# Mutating a minibinder against a Tat pathway signal sequence domain protein

The target is a Tat pathway signal sequence domain protein from Alphaproteobacteria.

Target sequence: MRRRTALIGLALGGAALSMPRLVLAKTPEVYANSNNQLFNEGFDPVGYFTDGATVRGDASIATTYRGAIINFASESNRDTFLADPDTYFPRYGGYCAFAMAHNAIAPTVPEAWTIHTDGRLYLNFSLGVRDEWRKDPDGYIALADPNWPGILDR

Starting binder: MSKSEELMDRVFMALLSRAGLNKSKSSVLIYFWLRSPEIDFGMILRYNGKDISEEKIEKAIEELEEKVKEIMKEFGVDEGYEIEFEV

The two are predicted to dock like this:
């Protein structure tokens, strides 16, 4: 494994933590904050289906799913998820569906969501990237599917 | 969209537009990270190719680095940031 670092200017001030850093040695099967394993910044994945919007979860109503902590807005939402996790968890481990179509792994933000006509949840890097993905969701899904989950095995 | 968000989208798109032309399942993973006081994001690029030599990997990384530097300059950020690649 080789490492290359370029410092452009010598002064790196402050901590800019707008996006979590991906783990270099082994990429988790499920995207989560590497410091506390929190999925989707604590937003409820079932809430997208029930409310058609981002819904903040409650840390006291949670489950662990494949190493990630999922917070739910209600006991009912947690029960719904536990009965059918494959339906309610976003495709591609919660990594960016647009990046996956381009053979890459990238983080996502909770507001950049789509429930597609296949009944599944997709997340994107940003709202701008979501807009690009939405121009041809079926095409990007067809490109992404062969990459996942094999991209994790390197 | 804030200028920082637009900058990150531009870098994100530039990294994805790399010449990943091979359909081979053999691959090299390139880890990318961009750090500054206002920006800290990373992603993993799968670079496909059966005949990827060390020289081709170094050339690909140099091209990506220059493209990122050009975008940073376009957004008025000429210094005070770090670019990291790991293979």
């Amino acid at each position: 494994m080789r490492r290359r670092t370029a410092l452009i200017g010598l002064a790196l001030g402050g901590a800019a933590l707008s996006m979590p850093r991906l783990v270099l040695a082994k990429t988790p099967e499920v995207y989560a904050n590497s410091n506390n394993q929190l999925f989707n910044e604590g937003f409820d994945p079932v809430g997208y289906f029930t409310d058609g919007a981002t819904v903040r979860g409650d840390a006291s109503i949670a489950t662990t799913y494949r190493g990630a902590i999922i917070n739910f807005a209600s006991e009912s939402n947690r029960d719904t998820f536990l009965a059918d996790p494959d339906t309610y968890f976003p495709r591609y481990g919660g990594y960016c569906a647009f990046a996956m179509a381009h053979n890459a792994i990238a983080p996502t933000v909770p507001e950049a969501w789509t429930i597609h006509t296949d009944g599944r949840l997709y997340l994107n890097f940003s709202l701008g990237v979501r807009d690009e993905w939405r121009k041809d969701p079926d095409g990007y899904i067809a490109l992404a599917d062969p990459n996942w989950p094999g991209i994790l095995d390197r | 969209m804030s200028k920082s968000e637009e900058l990150m989208d531009r870098v994100f798109m530039a990294l994805l537009s790399r010449a990943g032309l091979n359909k081979s399942k053999s691959s090299v993973l390139i880890y990318f990270w961009l750090r500054s006081p206002e920006i800290d994001f990373g992603m993993i690029l799968r670079y496909n190719g059966k005949d990827i030599s060390e020289e081709k990997i170094e050339k690909a990384i140099e091209e990506l680095e220059e493209k990122v530097k050009e975008i940073m300059k376009e957004f008025g950020v000429d210094e005070g940031y770090e670019i990291e690649f790991e293979v």

Every structure and outcome here reflects a prediction model's view of the interface, not a lab measurement.

## Step 1: I44T

The I44T mutation is predicted to spare affinity, so the starting design remains the incumbent, the best so far. The binder's Ile44, on strand 2, rests against target Thr27 and Ile105. Threonine loses Thr27 but keeps both the packing and the backbone hydrogen bond with Ile105, suggesting that the Thr27 contact is dispensable.

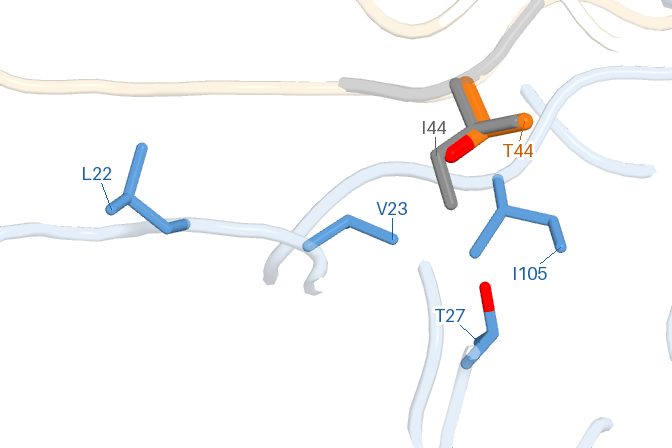
I44T, with the old side chain in gray, the new one in orange, and target Leu22, Val23, Thr27 and Ile105 in blue. Here and below, any dashes link polar atoms that lie close in one sampled model; the discussion ignores those that don't recur across predictions.

## Step 2: L29F

Under L29F, predicted binding is better, and the variant becomes the incumbent. On the binder's strand 1, Leu29 only grazes target Arg154, whereas phenylalanine lies against both Arg154 and Ile151. The larger ring plausibly covers surface that leucine cannot reach. The binder's Arg46 also gains hydrogen bonds to target Asn103 and Asn147.

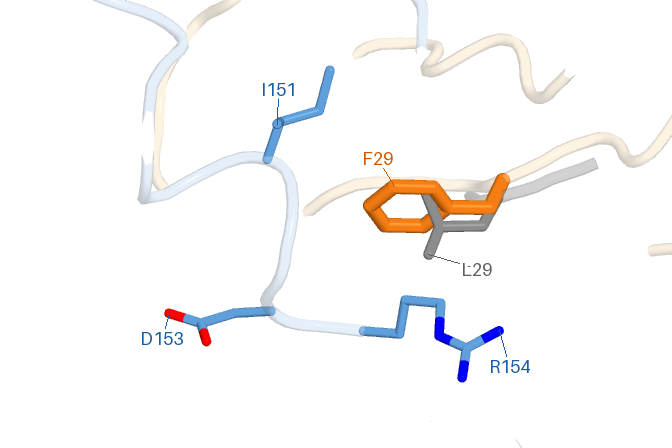
L29F beside target Ile151, Asp153 and Arg154.

## Step 3: L16Q, M43R and R46K

For modelled binding, combining L16Q, M43R and R46K is very harmful. In the incumbent, Leu16 on helix 1 nestles against target Phe98, Ala99 and His102. On binder strand 2, Met43 meets target Ala106 and Arg46 bonds to target Asn103 and Asn147. The variant cannot be placed reliably, so its contacts are unknown. Making hydrophobic contact residues polar is a plausible cause.

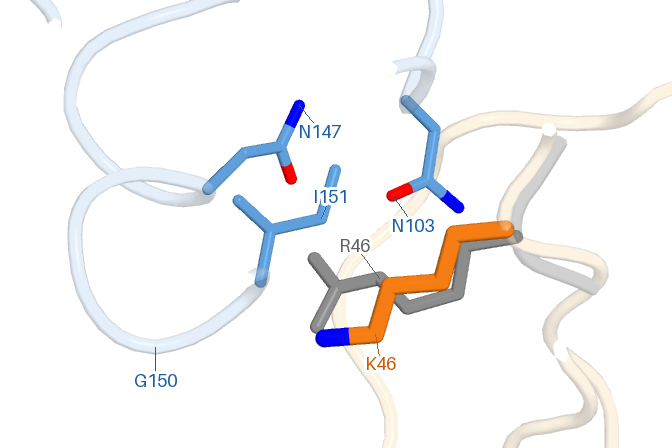
R46K laid onto the earlier pose, near target Asn103, Asn147 and Ile151.

## Step 4: R18K, N22K and W33R

Together, R18K, N22K and W33R are a predicted improvement on the incumbent and are carried forward. On binder helix 1, Lys18 gives up arginine's hydrogen bonds to the backbone of target His102 and Asn103. Binder loop position 22 stays at the fringe, and position 33 on strand 1 has no lasting contact before or after. The contacts do not explain this gain.

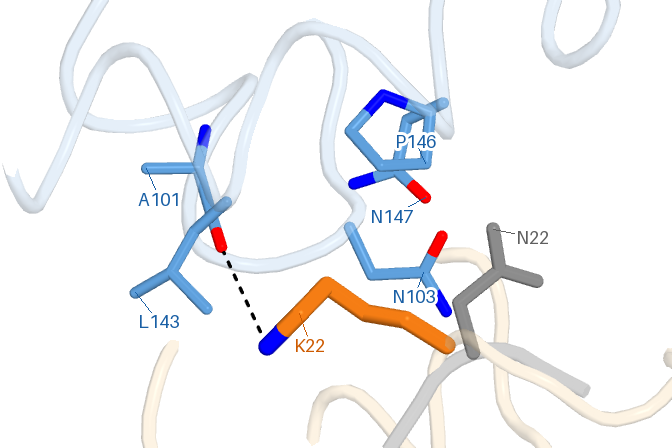
N22K near target Asn103, Pro146 and Asn147.

## Step 5: M8F

M8F is an affinity-neutral change in the prediction and is not kept. Like methionine, phenylalanine at this helix 1 position contacts target Phe125, and it also reaches target Arg21. However, the binder's Arg46 loses some of its hold on target Asn103 and Ile151, which may cancel the benefit.

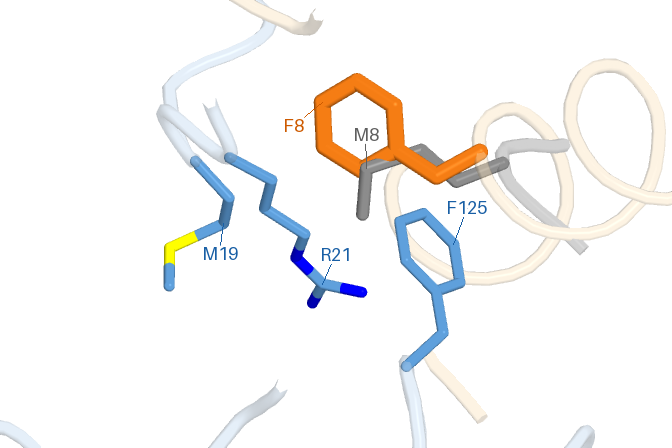
M8F with target Met19, Arg21 and Phe125.

## Step 6: Y81F and I83F

Y81F with I83F is likely detrimental to binding, as modelled, and the incumbent stays. Both lie on binder strand 3, which pairs with the target's N-terminal strand. Each keeps its backbone hydrogen bond but loses packing against target Ile8, with Phe83 leaning on target Ala6 instead. The binder's Lys69 and Gly80 also release Ile8, so loosening at this end may be the cost.

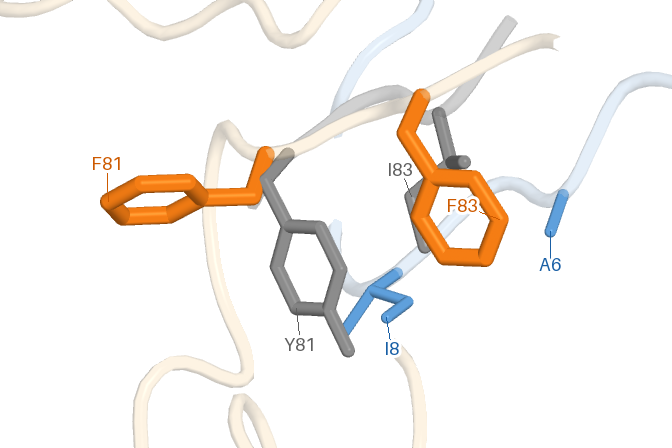
Y81F and I83F alongside target Ala6 and Ile8.

## Step 7: R46K, E62P and E65A

The R46K, E62P and E65A mutations compromise predicted affinity and are dropped. The binder's Lys46 keeps the backbone pairing with target Asn103 but lacks arginine's further hydrogen bonds. On binder helix 2, replacing Glu62 and Glu65 removes their salt bridges to target Arg4, and proline may distort the helix. The pose shifts, and no single mutation can be blamed.

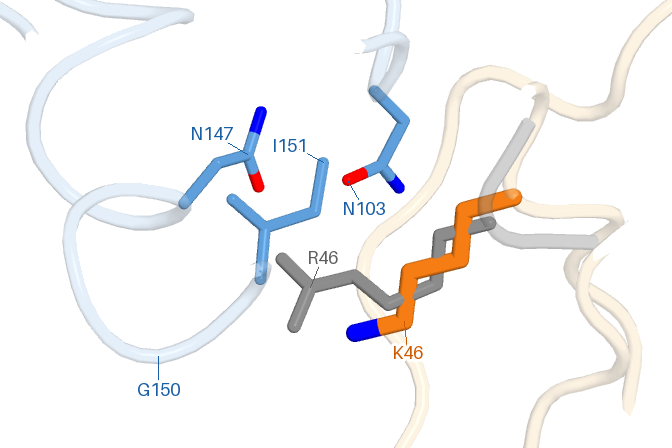
R46K among target Asn103, Asn147, Gly150 and Ile151.

## Step 8: M8L, L16G and F29I

Under M8L, L16G and F29I, computed binding is far worse than the incumbent's. The binder's Leu8 still meets target Phe125. Gly16, though, has no side chain to offer target Phe98 and Ala99, and Ile29 loses the ring's contacts with target Ile151 and Arg154. Lost packing at both sites probably contributes, as may glycine's tendency to destabilize helices.

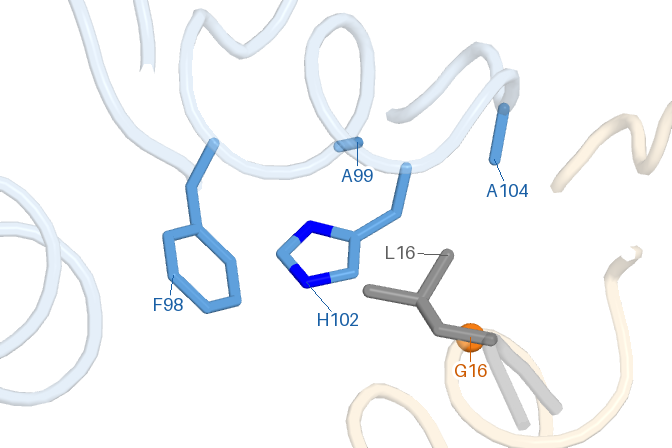
L16G facing target Phe98, Ala99, His102 and Ala104.

## Step 9: E79F

For predicted binding, E79F is harmful, so glutamate stays. The binder's Glu79 sits in a loop, just brushing target Ile8 and Gly9, and phenylalanine finds no stable partner. The binder shifts, and its Glu62 and Glu65 lose their salt bridges to target Arg4. Even a peripheral residue can apparently influence how the rest docks.

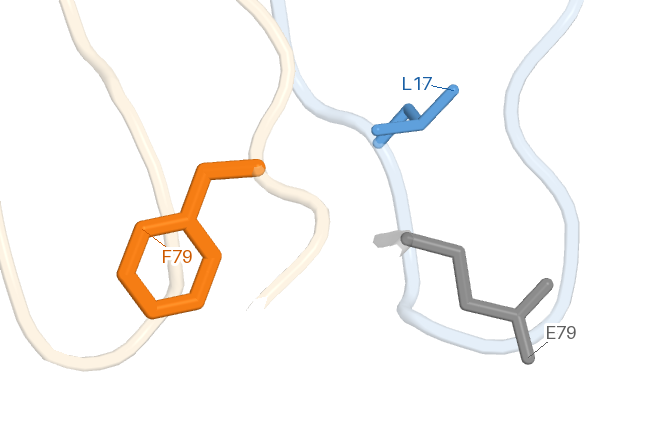
E79F near target Leu17, with the old binder laid onto the new pose.

## Step 10: L16Y and Y81L

L16Y with Y81L is a large predicted regression from the incumbent. The binder's Tyr16 retains target Phe98 and His102 but loses Ala99, perhaps because the ring fits less snugly. On strand 3, Leu81 loses both the packing and the backbone bond that tyrosine makes with target Ile8. Either site could account for the drop.

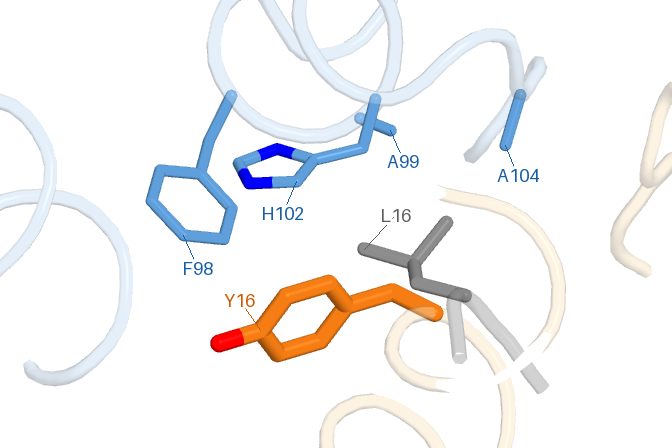
L16Y next to target Phe98, Ala99 and His102.

## Step 11: G80N, I83V and F85E

The G80N, I83V and F85E variant is strongly affinity-reducing in the model and is discarded. In the incumbent, these strand 3 positions form backbone hydrogen bonds with target Ile8, Ala6 and Arg4, respectively. All fade to glancing contacts as the pose moves. Side chains probably matter to this pairing by holding the strand in shape.

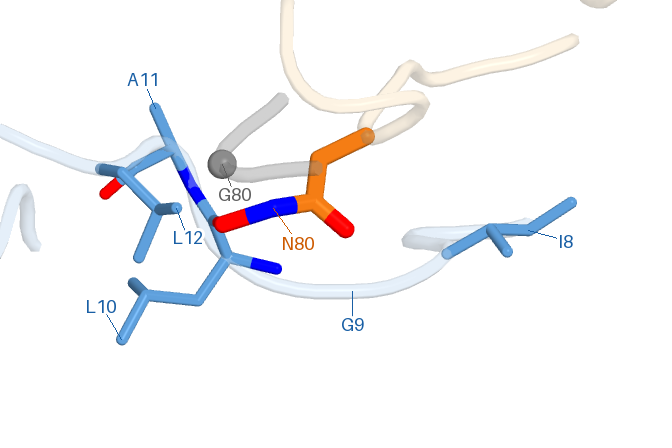
G80N by target Ile8 through Leu12, with the old binder laid onto the new pose.

## Step 12: G20F, F29V and G80D

G20F, F29V and G80D together are expected to be detrimental to binding, and the incumbent stands. In a binder loop, Phe20 finds no steady contact where glycine skims target Asn103. Val29 loses target Ile151 and Arg154, Asp80 loses the backbone bond to target Ile8, and the pose shifts. This fits a preference for a ring at 29 and glycine at 80 without isolating either.

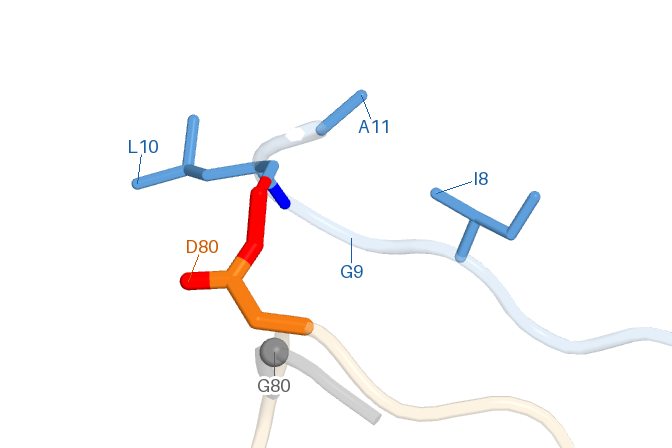
G80D with target Ile8, Gly9, Leu10 and Ala11.

## Step 13: L21K and F85L

The L21K and F85L mutations boost predicted affinity, giving a new incumbent. Little changes locally: binder loop position 21 still only grazes target Asn103, and Leu85 preserves strand 3's backbone bond to target Arg4. Elsewhere, the binder's Met8, Arg33 and Asp40 gain packing with target Arg21, Leu22 and Pro20, respectively. The benefit may be indirect, and neither mutation can claim it alone.

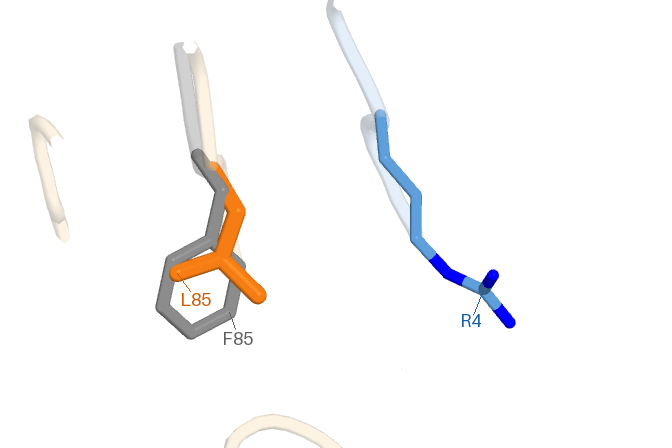
F85L beside target Arg4.

## Step 14: G20S, R35M and F41Y

Under G20S, R35M and F41Y, modelled binding is much worse, and none is kept. The binder's Ser20 loses glycine's backbone hydrogen bond to target Asn103, while Tyr41 on strand 2 keeps target Phe125 but loses Arg21. Position 35 on binder strand 1 has little contact to lose. The pose shifts, possibly because the loop needs glycine's flexibility or the added tyrosine hydroxyl fits poorly.

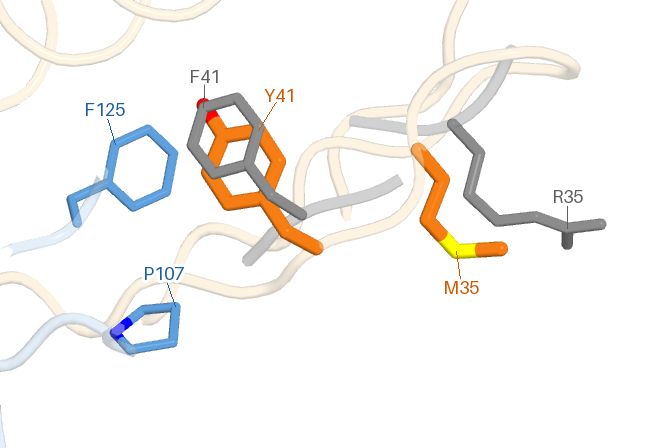
F41Y and R35M with target Pro107 and Phe125, the old binder laid onto the new pose.

## Step 15: E38Q

For predicted binding, E38Q is inconsequential, and the incumbent is unchanged. This binder loop residue only skims target Ser18 as either glutamate or glutamine, so its charge seems to matter little.

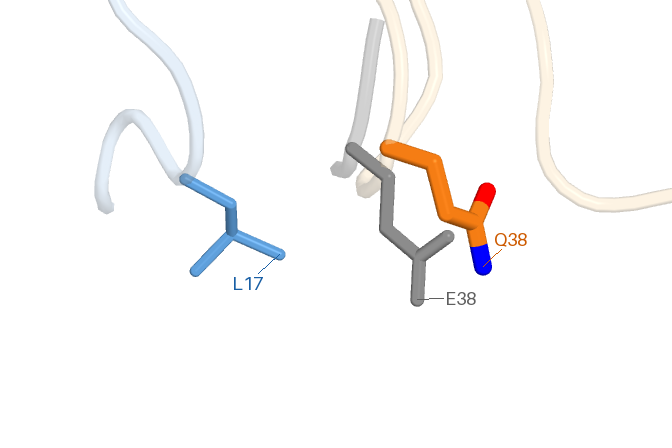
E38Q near target Leu17.

## Step 16: L16D and E84M

L16D with E84M is a steep computed regression from the incumbent. The binder's Leu16 normally covers target Phe98, Ala99 and His102, while its Glu84 on strand 3 forms a salt bridge with target Arg3. No trustworthy pose emerges for the variant. Chemically, aspartate would put a charge against a largely hydrophobic patch, and methionine cannot form a salt bridge.

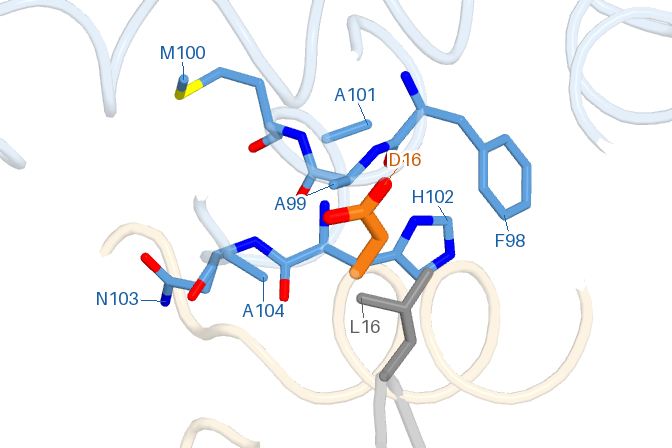
L16D laid onto the earlier pose, with target Phe98 through Ala104.

## Step 17: L16Q and E65Q

The L16Q and E65Q variant is predicted to be affinity-reducing and is set aside. The binder's Gln16 still reaches target Phe98 and His102 but loses Ala99. Its Gln65 trades the salt bridge with target Arg4 for contact with Ala6. Poorer hydrophobic packing and the lost charge may both contribute.

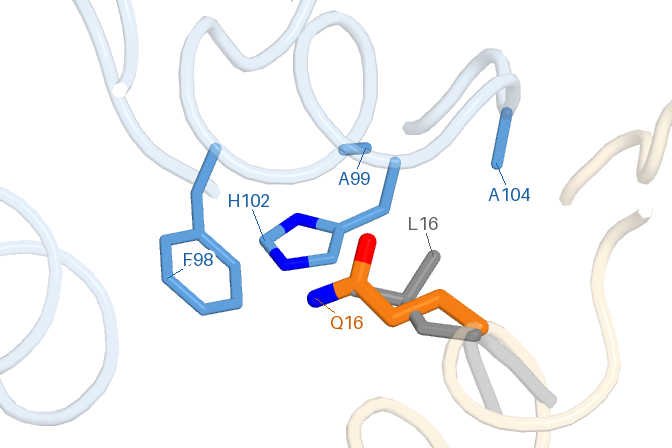
L16Q opposite target Phe98, Ala99 and His102.

## Step 18: L45Q and E84I

Relative to the incumbent, L45Q with E84I is likely detrimental to modelled binding. Binder position 45, on strand 2, has only slight contact with target Asn103 and Ala104 either way. Ile84 loses glutamate's packing and salt bridge with target Arg3. That is the most direct explanation, though Gln45 could also disturb the binder's own fold.

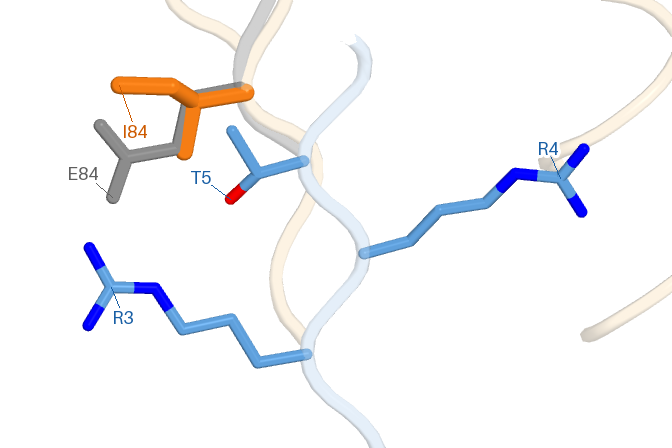
E84I alongside target Arg3, Arg4 and Thr5.

## The final design

The best design is the incumbent from step 13, carrying R18K, L21K, N22K, L29F, W33R and F85L. It is predicted to bind far better than the start, and its interface is modelled with confidence.

Final binder: MSKSEELMDRVFMALLSKAGKKKSKSSVFIYFRLRSPEIDFGMILRYNGKDISEEKIEKAIEELEEKVKEIMKEFGVDEGYEIELEV

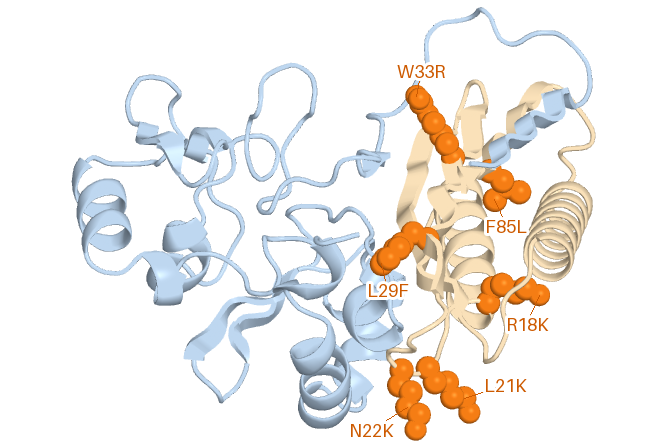
The final complex, with the target pale blue, the binder pale orange, and side chains that differ from the start as orange spheres.

## What this target wants from a binder

The predictions favor a hydrophobic face on binder helix 1, where Met8, Phe12, Met13 and Leu16 cover the target surface around Phe98, Ala99 and Phe125. Leucine looks safest at 16. Every variant with glutamine, glycine, tyrosine or aspartate there fares worse, although each also carries other mutations.

They favor an aromatic ring at binder position 29, against target Ile151 and Arg154, the only gain traced to a single mutation. On binder strand 2, positions 44 and 46 pair with the backbone of target Ile105 and Asn103. Position 44 accepts isoleucine or threonine, while arginine appears preferable to lysine at 46.

They also favor an intact binder strand 3, from Gly80 to Val87, paired with target Arg2 through Ile8. That suggests keeping the binder's Gly80, Tyr81 and Ile83, with a hydrophobic residue such as leucine at 85. Acidic side chains complement this basic stretch: binder Glu54 meets target Arg2, Glu84 meets target Arg3, and Glu58, Glu62 and Glu65 meet target Arg4.

Mostly on the evidence of combined mutations, the predictions argue against neutralizing the binder's Glu62, Glu65 or Glu84, replacing its glycines at 20 and 80, or shrinking its side chains at 16 and 29. They also disfavor phenylalanine at loop position 79, even though it sits at the edge of the interface.